# Tuning an antibody against a cytochrome c biogenesis protein

The target is a cytochrome c biogenesis protein from Bacillota, or possibly one domain of it.

Target sequence: MTIQYLKLEIFIPTTHFRILQKALQSVDAGHIGNYDSCLSYSPVKGTWRPLEGTTPYIGKKNEISEEEEYKVEVTIKKENLEKTMAAVKEIHPYEEPVINIIPLYAAGI

Starting antibody Fv: VH: QVQLQQWGAGLLKPSETLSLTCAVYGGSFGKFVDSWIRQPPGKGLEWIGEIVAGRDRNYNPSLKSRVTMSVDTSKNQFSLKVSSVTAADTAVYFCARMSYGRPPSGVWGKGTTVTVSS VL: QSVLTQPPSASGTPGQRVSISCSGSSSNIGSGSVWWYQQLPGTAPKLLIFNTNNRPSGVPDRFSGSKSGTSASLAISGLRSEDEADYYCAARDGNSDGTVFGTGTKVTVL

Backbone model:
């Protein structure tokens, strides 16, 4: 079986949704048939705990923090993975962004 | 540590254009939310607008017709213009990096007093 | 234009607990996190609480934040004279796609 499409799950603060949308458009992410810019997004809460070596930091180390995020889901062609990851990381405000790459058995049209 | 330094003309006549600049030191530019906020004498904080990741602009709807923000990425600077000022635009103007990321940031400039005379 | 409503003033004696309310709507507090800023006289605001209930390094644990529904609260336990300042809540607002501030609360230590 040859994987031709991937789903990206991108977790990002809500302030950056539109700039993320534009970054994805610039690399033709979410192109399905005669439509482009197709994404889904959900409000989620993200948590993290800073460990040794995180700097600069304004929250308390060793305590779990929580923030409002969007989970953004988009289908891309496998061949576009590298340029899509580069475009997302260029505008992503997190030190360690969470971007899940999920191979798709088949892309829904 | 991220630091913000701001400057601009502090005394204007009605109908002139307010112009302020904020420089970002000690941190990266182009990934965060950088904002302008003002505070009239004896009054509260009013959000003017923001630049997201050095690209997108969002403005307070009540000011949107008169506000323009711009970026000079080569100097790590962002700027505010407010056209057609009146006495109601007299305030202390702050630039700020709002804390919406990981790591969060919450750094403000020291403020620039702007007075619009009659 | 959205604004978050706070009481104009609050007061207490040293050692008391003071709470400051912040009333918003479903488009702001009801759908997101809340920030609190402390502004000492003649200074720029300083981040006091982020993401509703987190304290930056250097902020004493007698400051705490919470929210319920479309309202948020800042509590100051063990009130001290240096807590005399203006306090502002802030939130993202989905209608303006930007930040809205609260009306501000002046805290006086009696």
């Amino acid at each position: 079986m040859t994987i031709q499409y991937l789903k990206l799950e991108i977790f990002i603060p809500t302030t950056h949704f539109r700039i993320l949308q534009k970054a994805l458009q610039s690399v033709d992410a979410g192109h399905i048939g005669n439509y482009d810019s197709c994404l889904s997004y959900s409000p989620v809460k993200g948590t993290w705990r800073p460990l040794e070596g995180t700097t600069p930091y304004i929250g308390k180390k060793n305590e779990i923090s929580e923030e409002e995020e969007y989970k953004v889901e988009v289908t891309i062609k496998k061949e576009n993975l590298e340029k899509t990851m580069a475009a997302v990381k260029e505008i992503h405000p997190y030190e360690e962004p969470v971007i899940n790459i999920i191979p798709l058995y088949a892309a829904g049209i | 540590q991220v630091q913000l330094q701001q400057w601009g003309a502090g005394l204007l006549k009605p109908s002139e254009t307010l112009s302020l600049t904020c420089a970002v030191y000690g941190g990266s530019f182009g990934k965060f939310v950088d904002s302008w906020i003002r505070q009239p004498p004896g009054k509260g904080l009013e959000w003017i607008g923001e630049i997201v990741a050095g690209r997108d602009r969002n403005y307070n709807p009540s000011l949107k017709s008169r506000v323009t923000m711009s970026v000079d990425t080569s100097k790590n600077q962002f700027s505010l213009k407010v056209s057609s000022v009146t006495a109601a635009d007299t305030a202390v103007y702050f630039c700020a990096r709002m804390s919406y990321g990981r790591p969060p940031s919450g750094v403000w400039g020291k403020g620039t007093t702007v007075t619009v005379s009659s | 234009q959205s604004v978050l409503t706070q009481p104009p003033s609050a007061s207490g004696t040293p050692g008391q607990r003071v709470s400051i309310s912040c009333s918003g709507s479903s488009s702001n507090i009801g759908s997101g996190s809340v920030w609190w800023y402390q502004q000492l006289p003649g200074t720029a605001p300083k981040l006091l609480i982020f993401n509703t209930n987190n304290r930056p390094s250097g902020v004493p644990d007698r400051f705490s934040g919470s929210k319920s529904g479309t309202s948020a609260s800042l509590a100051i336990s063990g009130l001290r004279s240096e807590d005399e300042a203006d306090y502002y809540c802030a939130a993202r607002d989905g209608n303006s796609d930007g930040t809205v501030f609260g009306t501000g609360t002046k805290v006086t230590v009696l």

The site includes the target's stretch from Pro13 to Ile19, an acidic strand carrying Glu66 to Glu69, and a helix and loop spanning Lys89 to Glu95. All structures and binding effects here come from computation, not measurement.

Antibody residues carry H: for the heavy chain or L: for the light chain, and target residues have no prefix. Numbering is sequential along each chain. Each round modifies the reference, meaning the best design so far.

## Round 1: H:Val52 to Leu, H:Asp56 to Pro, H:Arg57 to Leu

Do these substitutions improve binding, or are they a liability?

Prediction: They are a major liability.

In the reference, H:Val52 rests against His16, H:Asp56 forms a salt bridge with Lys22, and H:Arg57 grazes Arg18. The variant cannot be placed reliably. Proline removes the bridging charge and may distort CDR-H2.

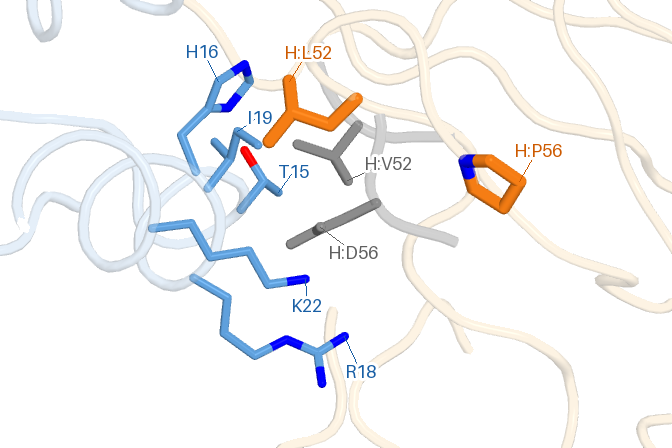
H:Val52 to Leu and H:Asp56 to Pro, overlaid on the reference pose near His16 and Lys22, with old side chains gray, new ones orange and target residues blue. Only one of the repeated predictions is pictured each time, with dashes for its possible hydrogen bonds; some don't hold up in repeat predictions, and the text doesn't count them.

## Round 2: H:Arg55 to Ala, H:Arg102 to Tyr, L:Ser33 to Tyr

How does this variant stack up against the reference?

Prediction: Far behind it.

H:Arg55 normally pairs with Glu90, and H:Arg102 with Glu67 and Glu69. Neither replacement carries a charge, and L:Tyr33 adds bulk near Glu68. No dependable pose emerges, so lost charge pairing is only a plausible cause.

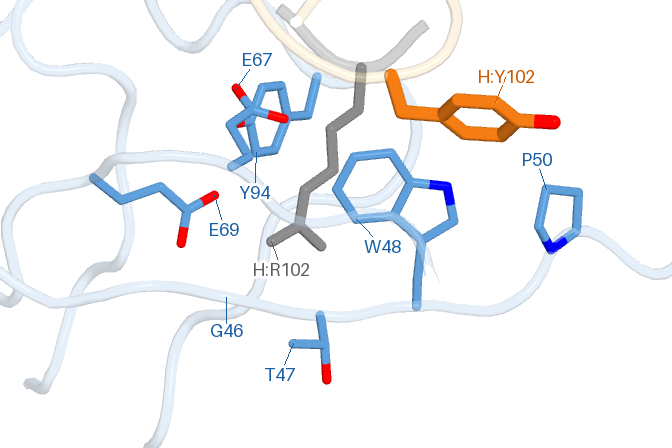
H:Arg102 to Tyr, with Trp48, Glu67, Glu69 and Tyr94.

## Round 3: H:Gly106 to Ala, L:Gly32 to Ser

Does the antibody bind better with both glycines replaced?

Prediction: Yes, better, and this becomes the reference.

The local contacts do not explain it: H:Ala106 loses a faint touch on Ile58, and L:Ser32 still just brushes Glu68. Elsewhere, contacts are both gained and lost. Replacing flexible glycines may steady the loops.

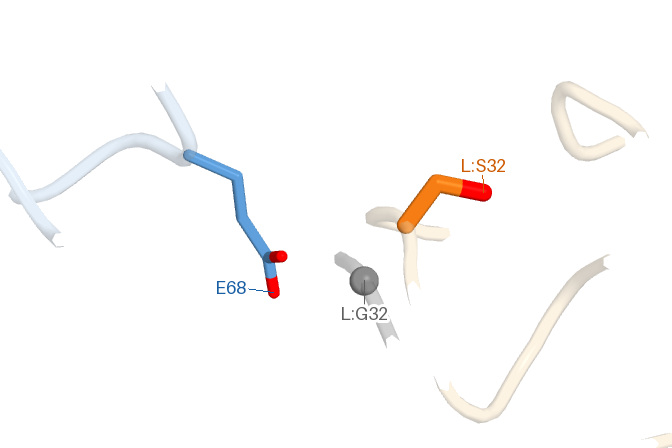
L:Gly32 to Ser beside Glu68.

## Round 4: H:Asp56 to Tyr, L:Arg92 to His, L:Gly94 to Asp

If we introduce these substitutions, should we expect improvement?

Prediction: Yes, improvement is expected, and all three carry forward.

H:Tyr56 gives up salt bridges to Arg18 and Lys22 but lies against Ile19, Lys22 and now Ile91. An aromatic ring plausibly suits those two hydrophobic isoleucines. L:His92 keeps the Thr15 contact, L:Asp94 edges toward Arg18 and Tyr70, and L:Ser32 gains a hydrogen bond to Thr14. No single substitution can claim the gain.

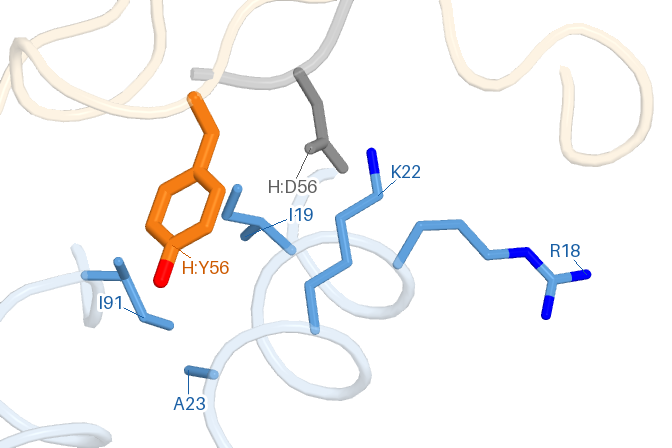
H:Asp56 to Tyr among Arg18, Ile19, Lys22 and Ile91.

## Round 5: L:Ser31 to Ile, L:Asp97 to Asn

What is the expected outcome of this pair?

Prediction: Probably unchanged binding, so the reference stays.

L:Ile31 turns a light touch on Thr14 into a hydrogen bond, but through its backbone. L:Asn97 sits against Arg18 just as the aspartate does, suggesting that its charge is dispensable.

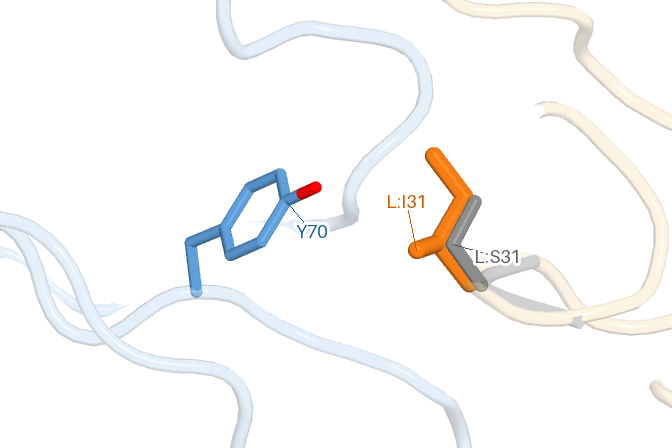
L:Ser31 to Ile near Tyr70.

## Round 6: H:Met98 to Ile, L:Asp97 to Asn

Could these substitutions boost affinity?

Prediction: No, binding likely stays level, and neither is kept.

Neither H:Met98 nor its replacement engages the target consistently, and L:Asn97 again preserves the Arg18 contact.

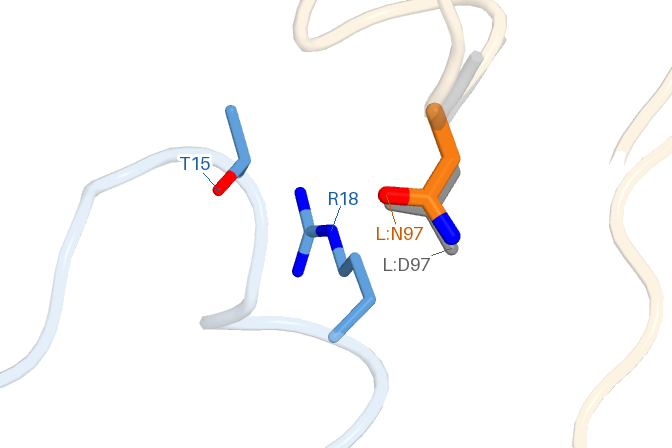
L:Asp97 to Asn, with Thr15 and Arg18.

## Round 7: L:Ser31 to Arg, L:Ser32 to Arg, L:His92 to Leu

Is this trio an improvement or a liability?

Prediction: It's a liability.

The arginines find no salt bridge despite nearby Glu68: L:Arg31 only skims it, and L:Arg32 repeats serine's hydrogen bond to Thr14. L:Leu92 meets Thr15 more loosely than histidine does, which may contribute.

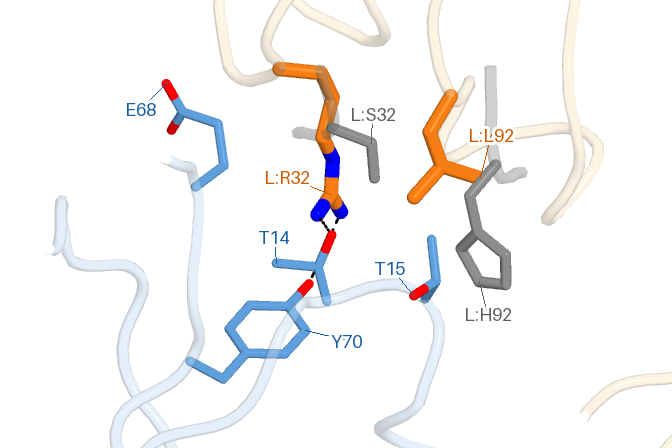
L:Ser32 to Arg and L:His92 to Leu, with Thr14, Thr15 and Glu68.

## Round 8: H:Pro103 to Asp, L:His92 to Phe, L:Asp97 to Asn

Where does this variant stand relative to the reference?

Prediction: Behind it.

H:Asp103 trades proline's light contacts with Trp48, Tyr57 and Ile58 for one with Thr55, and neighboring H:Arg102 loses its Glu69 salt bridge. An acid here may unsettle CDR-H3. L:Phe92 contacts Thr14 as well as Thr15, and L:Asn97 stays on Arg18.

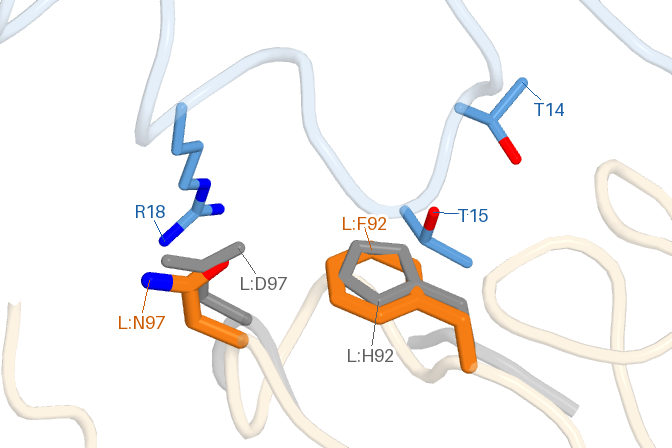
L:His92 to Phe and L:Asp97 to Asn, with Thr14, Thr15 and Arg18.

## Round 9: L:Arg55 to Leu, L:His92 to Asn

Does the antibody bind better with this pair?

Prediction: No, much worse.

L:Leu55 brushes Ile58 where the arginine has no stable contact, and L:Asn92 remains against Thr15. These small shifts do not account for so large a decline.

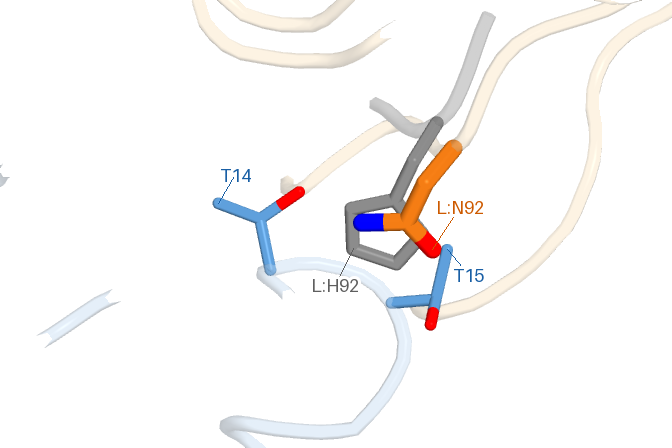
L:His92 to Asn beside Thr14 and Thr15.

## Round 10: H:Tyr100 to Leu, H:Pro104 to Phe, H:Ser105 to Ile

Should we expect these CDR-H3 substitutions to help?

Prediction: No, expect a steep decline.

H:Tyr100 lies against Thr15 and His16 in the reference, while the other two positions make no lasting contact. Removing that ring and adding bulk further along may reshape the loop, though the variant's pose is too uncertain to tell.

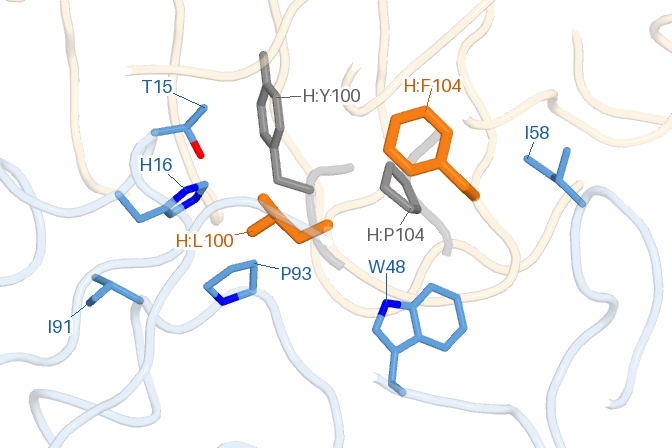
H:Tyr100 to Leu and H:Pro104 to Phe, overlaid on the reference pose with Thr15, His16, Trp48 and Ile58.

## Round 11: H:Gly30 to Arg, H:Val33 to Asn, H:Arg57 to Thr

What outcome should we expect from this set?

Prediction: Probably improved binding, making this the new reference.

H:Arg30 forms a salt bridge with Glu95, where glycine offers nothing. H:Asn33 converts valine's slight touch on His16 into a hydrogen bond. H:Lys31 also gains contacts with Pro93, Tyr94 and Glu95, while H:Thr57, like the arginine, has no steady partner. The new polar pairings are plausible contributors, though neither is tested alone.

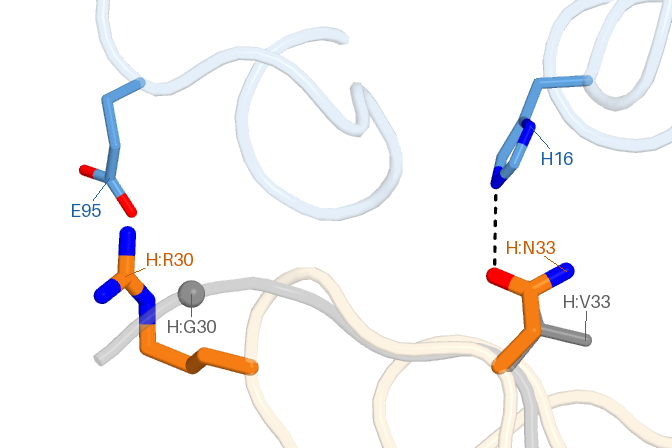
H:Val33 to Asn and H:Gly30 to Arg, with His16 and Glu95.

## Round 12: H:Gly54 to Pro, L:Ser31 to Ile, L:Thr52 to Asn

Could this combination strengthen binding?

Prediction: No, it likely stays level, and the reference holds.

Two idle positions find partners: H:Pro54 leans on Glu90, and L:Asn52 hydrogen-bonds to Glu68. L:Ile31 again bonds to Thr14. However, hydrogen bonds from H:Lys31 to Tyr94 and L:Asp94 to Tyr70 disappear, perhaps offsetting the gains.

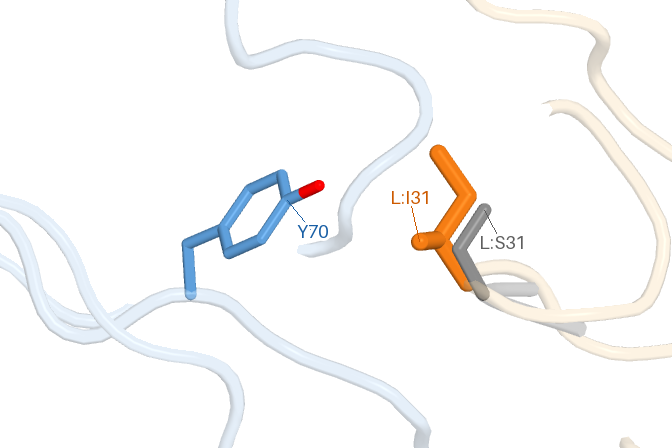
L:Ser31 to Ile alongside Tyr70.

## Round 13: H:Arg30 to Ser, L:His92 to Ala

Do these smaller side chains help binding or hurt it?

Prediction: They hurt it.

H:Ser30 loses the Glu95 salt bridge, and H:Lys31 slips off that glutamate too. L:Ala92 still contacts Thr15. This fits a useful role for H:Arg30, although the histidine's removal may also matter.

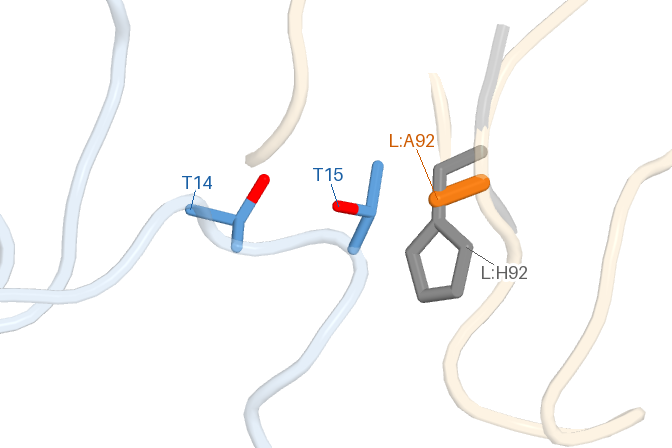
L:His92 to Ala beside Thr14 and Thr15.

## Round 14: L:Ser31 to Ile, L:Asp97 to Asn, L:Thr99 to Gln

How does this variant compare with the reference?

Prediction: Roughly level, so it is not adopted.

The backbone bond from L:Ile31 to Thr14 returns, again without evident benefit. L:Asn97 stays against Arg18, and L:Gln99 is as uninvolved as the threonine.

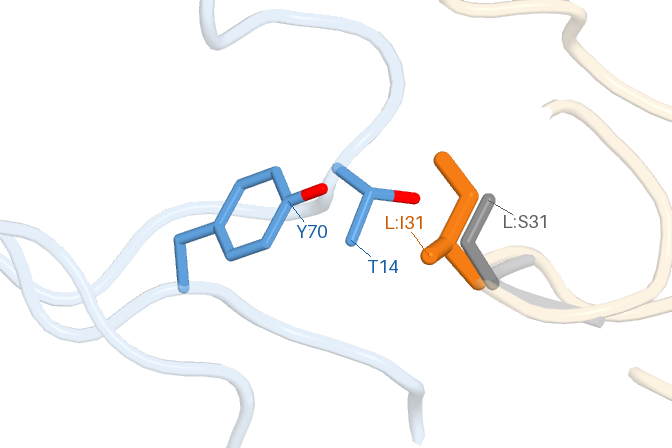
L:Ser31 to Ile, with Thr14 and Tyr70.

## Round 15: L:Ser32 to Thr, L:Asn51 to Asp, L:Asp94 to Gly

Is binding better with these substitutions?

Prediction: No, worse.

L:Thr32 loses the hydrogen bond to Thr14, and L:Gly94 loses those to Arg18 and Tyr70. L:Asp51 replaces a neutral amide with a negative charge near Glu67, probably causing repulsion. The H:Arg30 salt bridge also breaks.

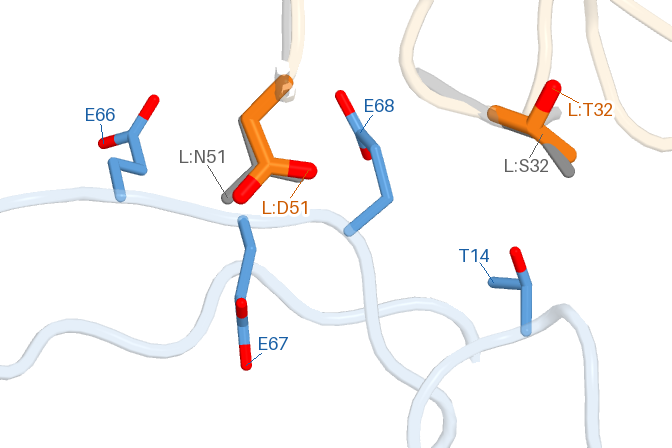
L:Asn51 to Asp and L:Ser32 to Thr, with Thr14 and Glu66 to Glu68.

## The resulting design

The best design comes from round 11 and is predicted to bind far better than the start. It combines the substitutions of rounds 3, 4 and 11.

Final sequence: VH: QVQLQQWGAGLLKPSETLSLTCAVYGGSFRKFNDSWIRQPPGKGLEWIGEIVAGRYTNYNPSLKSRVTMSVDTSKNQFSLKVSSVTAADTAVYFCARMSYGRPPSAVWGKGTTVTVSS VL: QSVLTQPPSASGTPGQRVSISCSGSSSNIGSSSVWWYQQLPGTAPKLLIFNTNNRPSGVPDRFSGSKSGTSASLAISGLRSEDEADYYCAAHDDNSDGTVFGTGTKVTVL

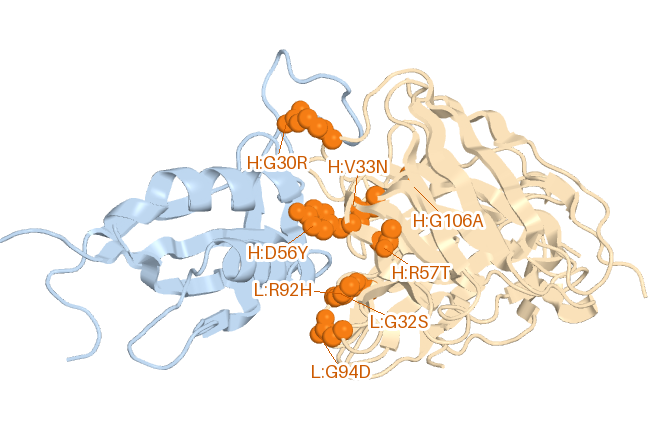
The final complex, with the target pale blue, the antibody pale orange and changed side chains as orange spheres.

## What this target wants

The predictions favor positive side chains facing the target's glutamates: H:Arg30 at Glu95, H:Arg55 at Glu90, H:Arg102 at Glu69 and L:Lys67 at Glu68. H:Lys31 adds hydrogen bonds to the backbone of Lys89, His92 and Tyr94.

The favored packing comes from rings, with H:Tyr56 on Ile19 and Ile91, H:Tyr100 on Thr15 and His16, and L:His92 on Thr15. Every variant replacing that histidine fares worse, though always with other substitutions present. Compact polar residues supply further hydrogen bonds: H:Asn33 to His16, L:Ser32 to Thr14, L:Ser33 to Glu67 and L:Asp94 to Tyr70.

The predictions argue against removing the bridging arginines, placing acids near the glutamate-rich strand, or loading CDR-H2 or CDR-H3 with several new nonpolar residues at once. Because substitutions always come in groups here, each lesson about a single position remains an inference.